User: What chemical problem does this site on tubulin-specific chaperone A from Meyerozyma pose for a 72-residue minibinder?

Target: MAPTKLEIKVNVVKRLLKESKLYDEEASDQEKALSDMKERHEDPYLIHKQEVLLKEAQMMITEIRKKVEDQRTNLAKYLDNYDGDEDTSEARALIGVN

Starting binder: DSEEEREKILYNVFEILRKIVKKVKKNGTRRSRVKALRFITNILDMVANAFGISEDLANVVIDELVNELLDD

Modelled complex:
């Protein structure tokens, strides 16, 4: 059965939140790896490469957080004009309106 | 190009990407899942734009692959 437009928009927001959590966890792992390398006094070149990886992970977090907000706004606009029969409670929770 | 032909193109791409998802899930590392996630999203966005596939249909396909990739 094909999802409705409401279901599609809700699922996009939910998916992006799952992606954001994954990126947060990756950045946390990259931070710990960098700290461990510095404590072991590893090769400065290798430490620098790890610093670049951490910066890339942090940029991904910034990008995904913007996508989440953009899609929350898209969902909120859709809800403003919604006149269907579907339960909108989950959608309204995702955009922070009770 | 008909809407049916556009959907078939998306389905063929989906099946290729699904095989990648299955291989990455077997490896199980968070880093490999992050790389796969970016690759899948970029490919599907590119295909949807190139062939004029609707945003709704593209998102349904992306959701299915990403949720499979991220679910245990």
């Amino acid at each position: 059965m094909a999802p409705t437009k409401l279901e599609i928009k809700v699922n996009v927001v939910k998916r992006l939140l799952k992606e954001s959590k994954l990126y947060d966890e990756e950045a946390s792992d990259q931070e710990k790896a960098l700290s461990d390398m510095k404590e072991r006094h590893e090769d400065p070149y290798l430490i620098h490469k790890q610093e670049v990886l951490l910066k890339e992970a942090q940029m991904m977090i910034t990008e995904i957080r913007k996508k989440v907000e953009d899609q929350r706004t898209n969902l909120a606009k859709y809800l403003d004009n919604y006149d269907g029969d579907e339960d909108t409670s989950e959608a309204r929770a995702l955009i922070g309106v009770n | 190009d008909s809407e049916e032909e556009r959907e078939k193109i998306l389905y063929n791409v989906f099946e290729i990407l699904r095989k990648i998802v299955k291989k990455v899930k077997k490896n199980g590392t968070r880093r490999s899942r992050v790389k796969a996630l970016r690759f899948i999203t970029n490919i599907l966005d590119m295909v949807a734009n190139a062939f004029g596939i609707s945003e709704d249909l593209a998102n349904v396909v992306i959701d299915e692959l990403v949720n499979e990739l991220l679910d245990d």

Advisor: The surface is mostly helical and mixed in charge. The target's K5, R15 and K18 are basic, its E25, E26 and D29 are acidic, and its I8, V12, L22 and M60 are nonpolar. The starting binder lays helix 2 against the acidic stretch and helix 3 against the basic one. All structures and outcomes here are computed rather than measured, so they may be mistaken.

User: In the first trial, does L70R improve predicted affinity over the baseline, the best design so far?

Advisor: No, predicted affinity drops sharply. The binder's L70, on helix 3, only grazes the target's K18 and L22. The variant has no reliable pose, but a positive charge near that lysine is a plausible liability.

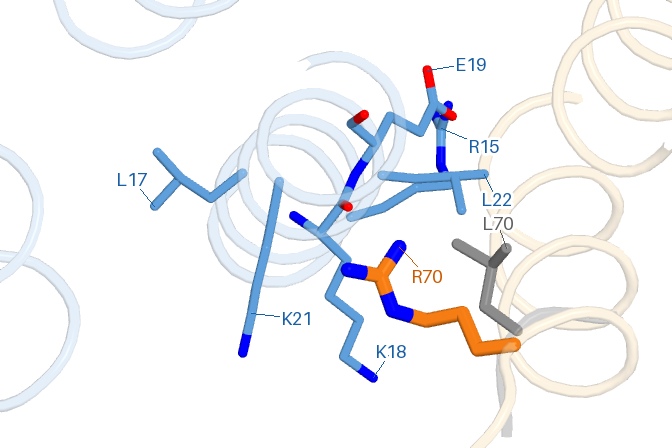
L70R overlaid on the baseline pose near target K18 and L22, with the old side chain gray, the new one orange and target residues blue. The close-ups each come from a single predicted structure, whose polar contacts are dashed; some don't hold up in repeat predictions, and the text doesn't count them.

User: Does I62H damage the interface?

Advisor: No, binding is predicted to benefit greatly. On helix 3, isoleucine simply rests against the target's R15. Histidine keeps that packing and adds a hydrogen bond, which probably explains the gain, since its neutral ring can accept one from arginine. Elsewhere, binder V34 reaches target M60, while binder R30 trades a backbone hydrogen bond to target E25 for packing on D29. I62H joins the baseline.

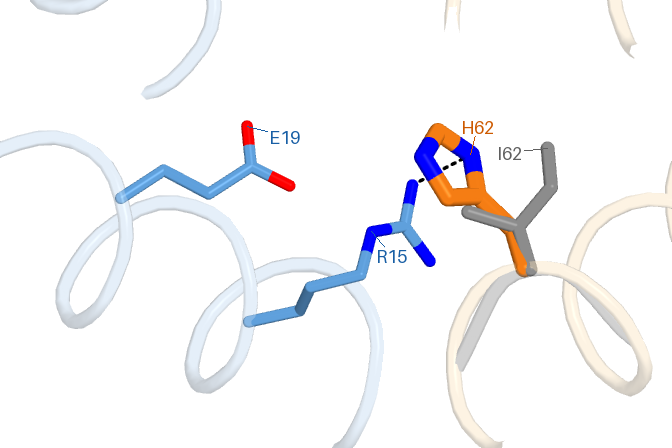
I62H beside target R15 and E19.

User: True or false: D63A binds about as well as the baseline?

Advisor: False; it is predicted to bind far worse. The binder's D63, also on helix 3, lies against target N11 and forms a salt bridge with R15. No dependable pose emerges for alanine, whose methyl group presumably leaves that arginine short of a polar partner.

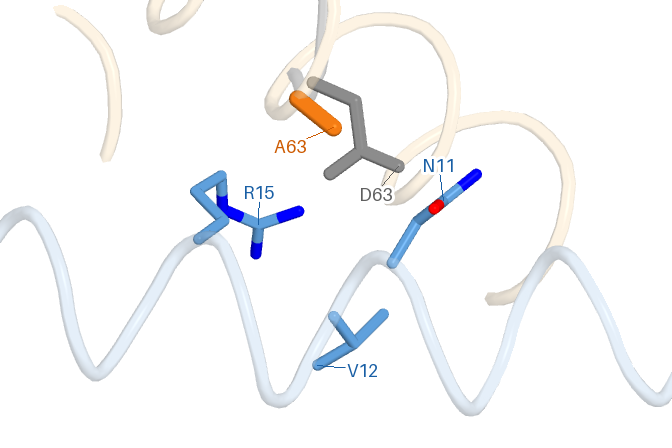
D63A overlaid on the baseline pose near target N11, V12 and R15.

User: Might R31W bind more poorly?

Advisor: Yes, poorer binding is expected. The binder's R31, on helix 2, pairs its charge with target E26 and touches L53. Tryptophan gives up that salt bridge and spreads over target E26, L53, E56 and A57. Binder R30 shifts its salt bridge from target E25 to E26, and binder K35 gains one with target E56. The bulky ring may unsettle its neighbors, though the contacts give no clear cause.

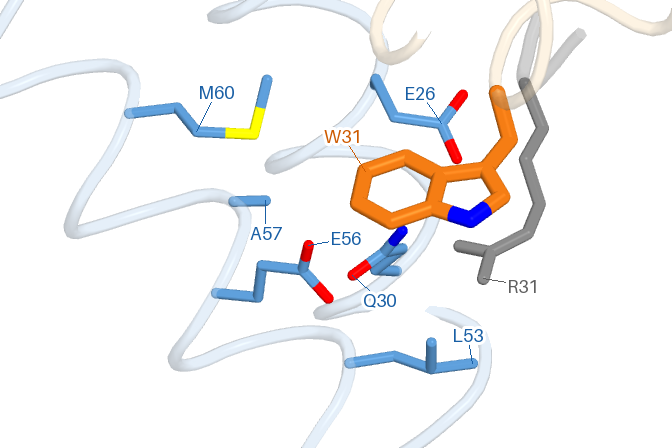
R31W among target E26, L53, E56 and A57.

User: Is R30D a stronger binder than the baseline, or a weaker one?

Advisor: A weaker one, by prediction. The binder's R30, on helix 2, stretches across target L22, E25, E26 and D29, forming salt bridges with E25 and D29. Aspartate keeps only the L22 contact and brings a negative charge near those acids. Repulsion likely outweighs a new hydrogen bond between binder N59 and target R15.

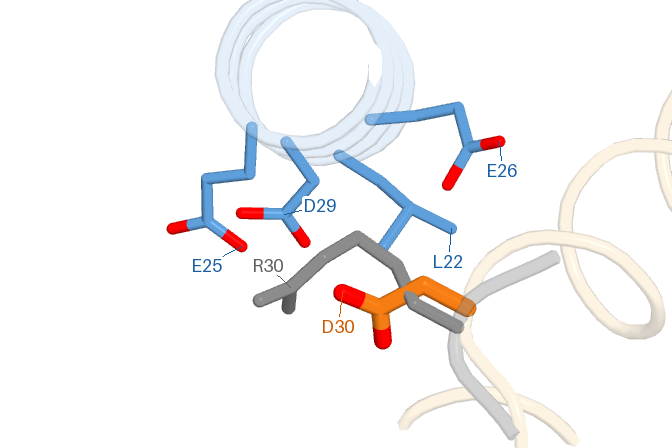
R30D facing target L22, E25, E26 and D29.

User: Should R30Y+D63Y bind worse than the baseline?

Advisor: Yes, it is predicted to be far worse. The binder loses the charges that pair with target E25 and D29 on one side and R15 on the other, and gains bulky rings in their place. Without a credible pose, this trial cannot apportion the blame.

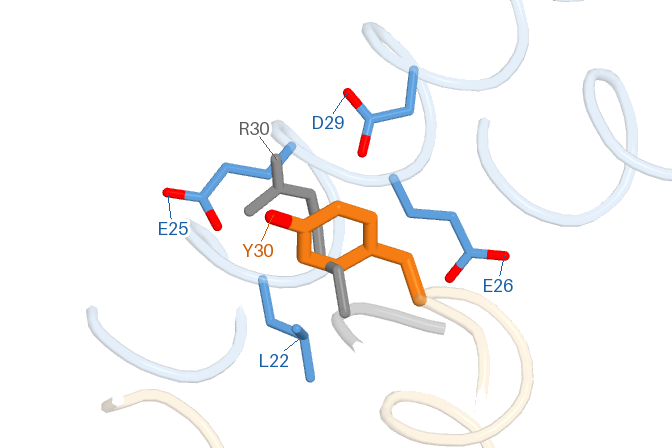
The R30Y mutation with target L22, E25, E26 and D29.

User: Does R33K+D63S improve affinity?

Advisor: Yes, predicted affinity improves. At binder position 33, on helix 2, lysine skims target L22 just as arginine does. Serine at 63 replaces the N11 packing and R15 salt bridge with a hydrogen bond to target R15, suggesting that a small polar group can serve without a charge. Binder V66 gains contact with target E19, while binder L37 and V60 lose target Y23 and P3, respectively. Neither mutation can take sole credit, and both enter the baseline.

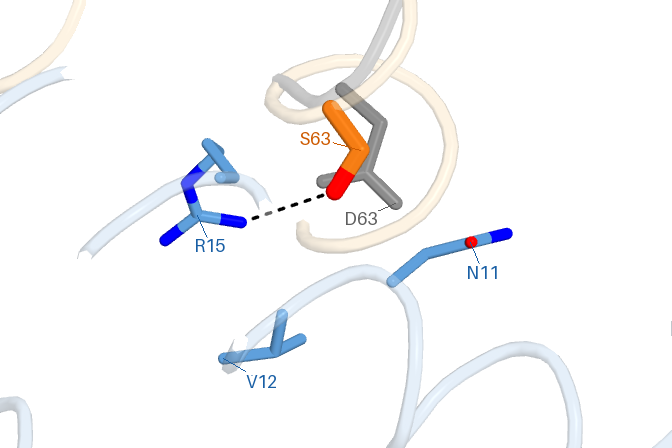
The D63S mutation near target N11, V12 and R15.

User: Does V60I harm the interface?

Advisor: No, predicted binding holds. The binder's V60, on helix 3, sits against target I8. The slightly longer isoleucine also reaches P3, in a target loop, but this seems to add little. The baseline keeps valine.

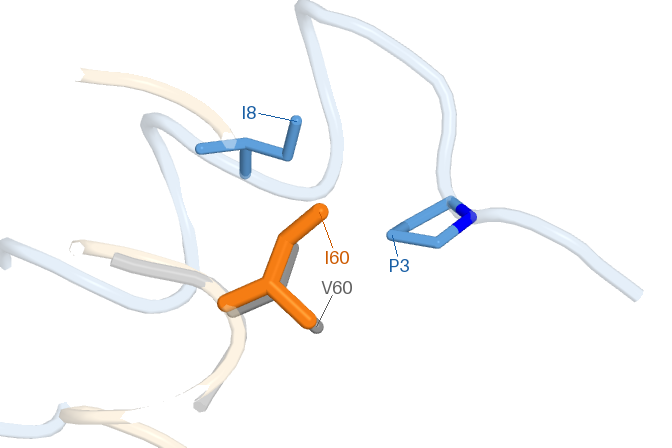
V60I next to target P3 and I8.

User: True or false: R30E+R31H and the baseline bind about equally?

Advisor: False; the variant is expected to bind far worse. In the baseline, binder R30 bridges to target E25 and D29, and binder R31 lies along target E26 and L53. The variant cannot be placed with confidence. Glutamate facing the acidic patch is a likely culprit, given R30D, but histidine's share is unknown.

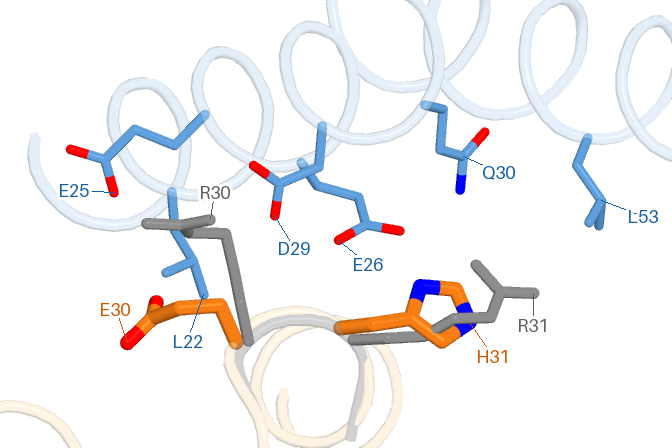
R30E+R31H overlaid on the baseline pose near target E25, E26, D29 and L53.

User: Would you expect R31Y to bind more poorly?

Advisor: No, predicted binding is similar. Tyrosine covers target E26 and L53 as arginine does, although binder R30 stops packing against target D29. Position 31 apparently needs no positive charge and tolerates a ring smaller than tryptophan's. The baseline stays as it is.

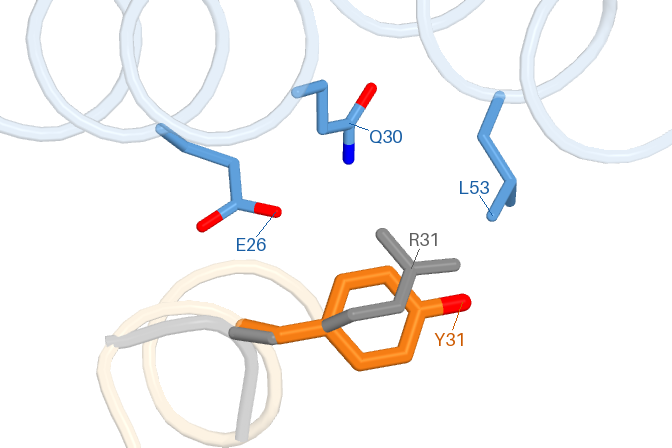
R31Y beside target E26, Q30 and L53.

User: Which describes H62Y, stronger or weaker?

Advisor: Weaker, in the prediction. Tyrosine still leans on target R15 but lacks histidine's hydrogen bond. Isoleucine also offers packing alone, so histidine's advantage at this binder position probably lies in its well-placed ring nitrogen.

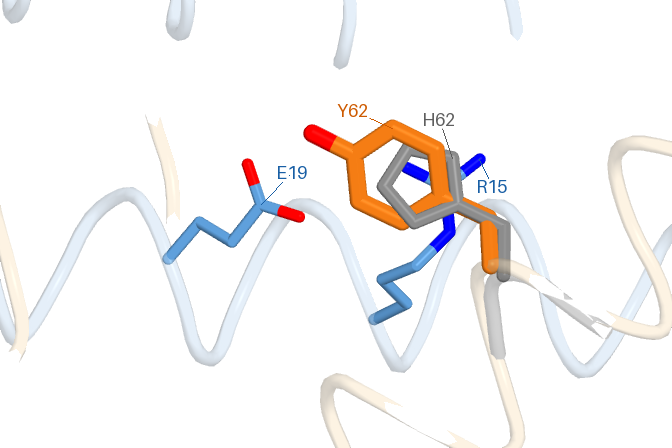
H62Y with target R15 and E19.

User: Should R30Y on its own bind worse than the baseline?

Advisor: Yes, it is modelled as worse. Tyrosine covers the same target residues, L22, E25, E26 and D29, but makes no salt bridges. Binder R31 gains a hydrogen bond involving backbone with target E26, and binder L37 reaches target L22, yet these seem not to replace the charge pairing. The drop is milder than for R30Y+D63Y, hinting that D63Y adds harm, although the baselines differ.

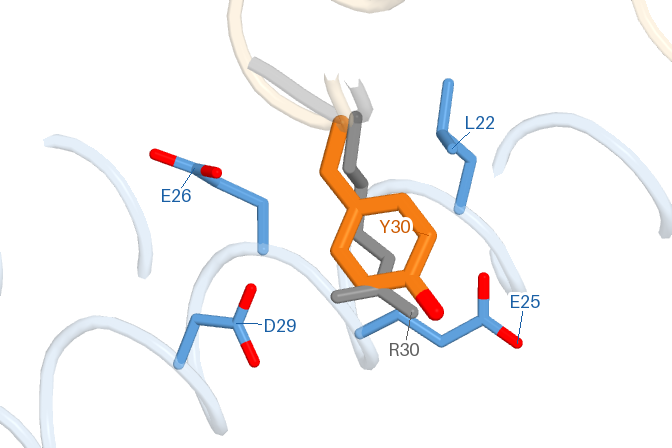
R30Y against target L22, E25, E26 and D29.

User: Does V66S raise affinity?

Advisor: No, computed affinity falls. The binder's V66, on helix 3, nestles against target R15 and E19. Serine keeps the R15 contact and swaps packing on E19 for a hydrogen bond. Charged side chains have nonpolar stems, and covering them may be worth more here than a bond that competes with water.

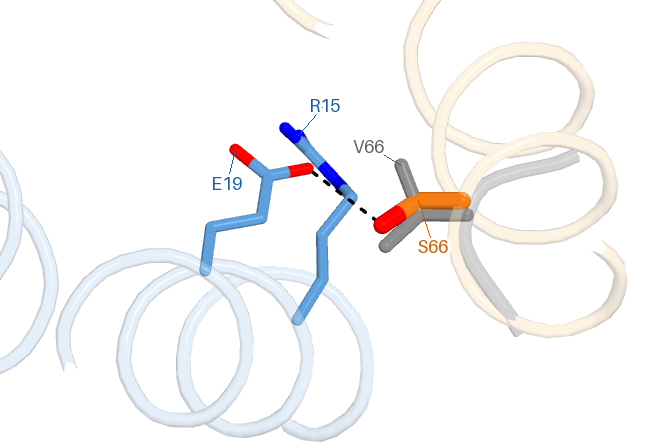
V66S near target R15 and E19.

User: Does R31A+N59D damage the interface?

Advisor: No, binding is expected to hold. Alanine at binder position 31 loses target L53 and hardly reaches E26. Aspartate at 59, on helix 3, rests on target V12 just as asparagine does. Both positions appear tolerant, though opposing effects could cancel. Neither mutation is carried forward.

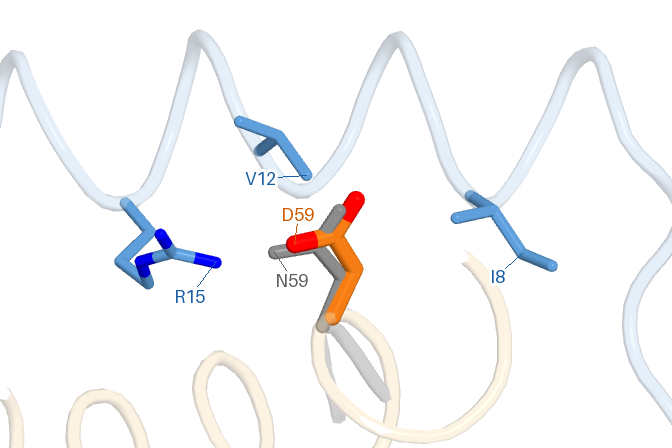
The N59D mutation near target I8, V12 and R15.

User: True or false: L37A+S63E binds about as well as the baseline?

Advisor: False; predicted binding is much weaker. The binder's L37, on helix 2, packs against target E19, and its S63 hydrogen-bonds to target R15. Alanine may leave a gap, and glutamate may be too long despite its suitable charge. The variant has no trustworthy pose, and the two effects cannot be separated.

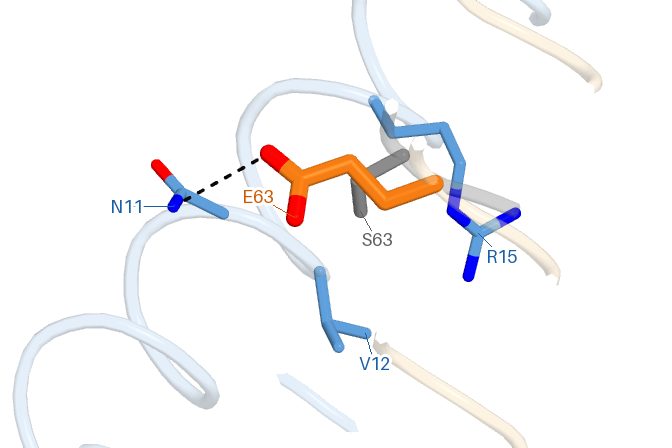
The S63E mutation near target N11, V12 and R15.

User: Might L70F bind more poorly?

Advisor: Yes, far poorer binding is expected. In this baseline, the binder's L70 packs against target K18. Phenylalanine, like arginine, yields no convincing pose. Since it is uncharged, repulsion cannot explain both results; the position may instead require leucine's size and shape.

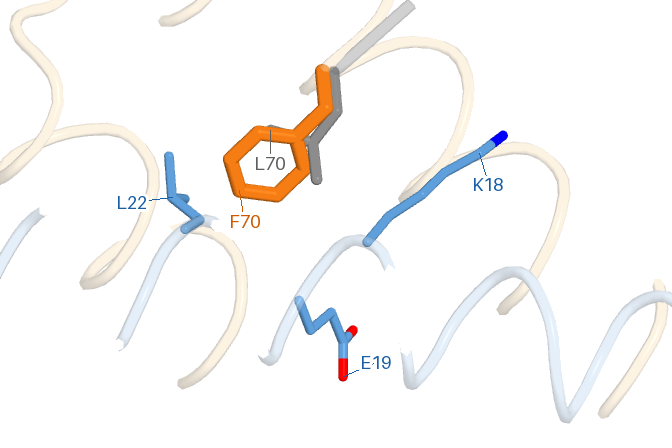
L70F overlaid on the baseline pose near target K18, E19 and L22.

User: Which design is best overall?

Advisor: The one carrying R33K+I62H+D63S. It is predicted to bind far better than the start, with a confidently modelled interface.

Final binder: DSEEEREKILYNVFEILRKIVKKVKKNGTRRSKVKALRFITNILDMVANAFGISEDLANVVHSELVNELLDD

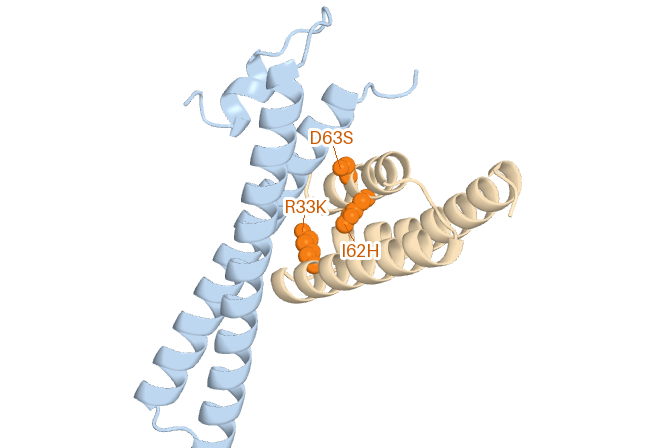
The final complex, with the target pale blue, the binder pale orange and the side chains changed from the start (R33K+I62H+D63S) as orange spheres.

User: What does this target want from a binder?

Advisor: The predictions favor compact hydrogen-bonding partners for target R15: histidine at binder position 62 and a small polar residue at 63, either serine, as in the best design, or aspartate. They also favor arginine at binder position 30, facing target E25 and D29, and aliphatic packing from binder V66 on target R15 and E19 and from binder L70 on target K18.

Binder V34, R38, D56, N67 and D71 also contact the target, but no trial varies them, and L37 changes only alongside another mutation. Binder positions 31, 59 and 60 appear to allow some latitude.

The predictions argue against acids or tyrosine at binder position 30, tryptophan at 31, tyrosine at 62, alanine and probably larger side chains at 63, serine at 66, and arginine or phenylalanine at 70.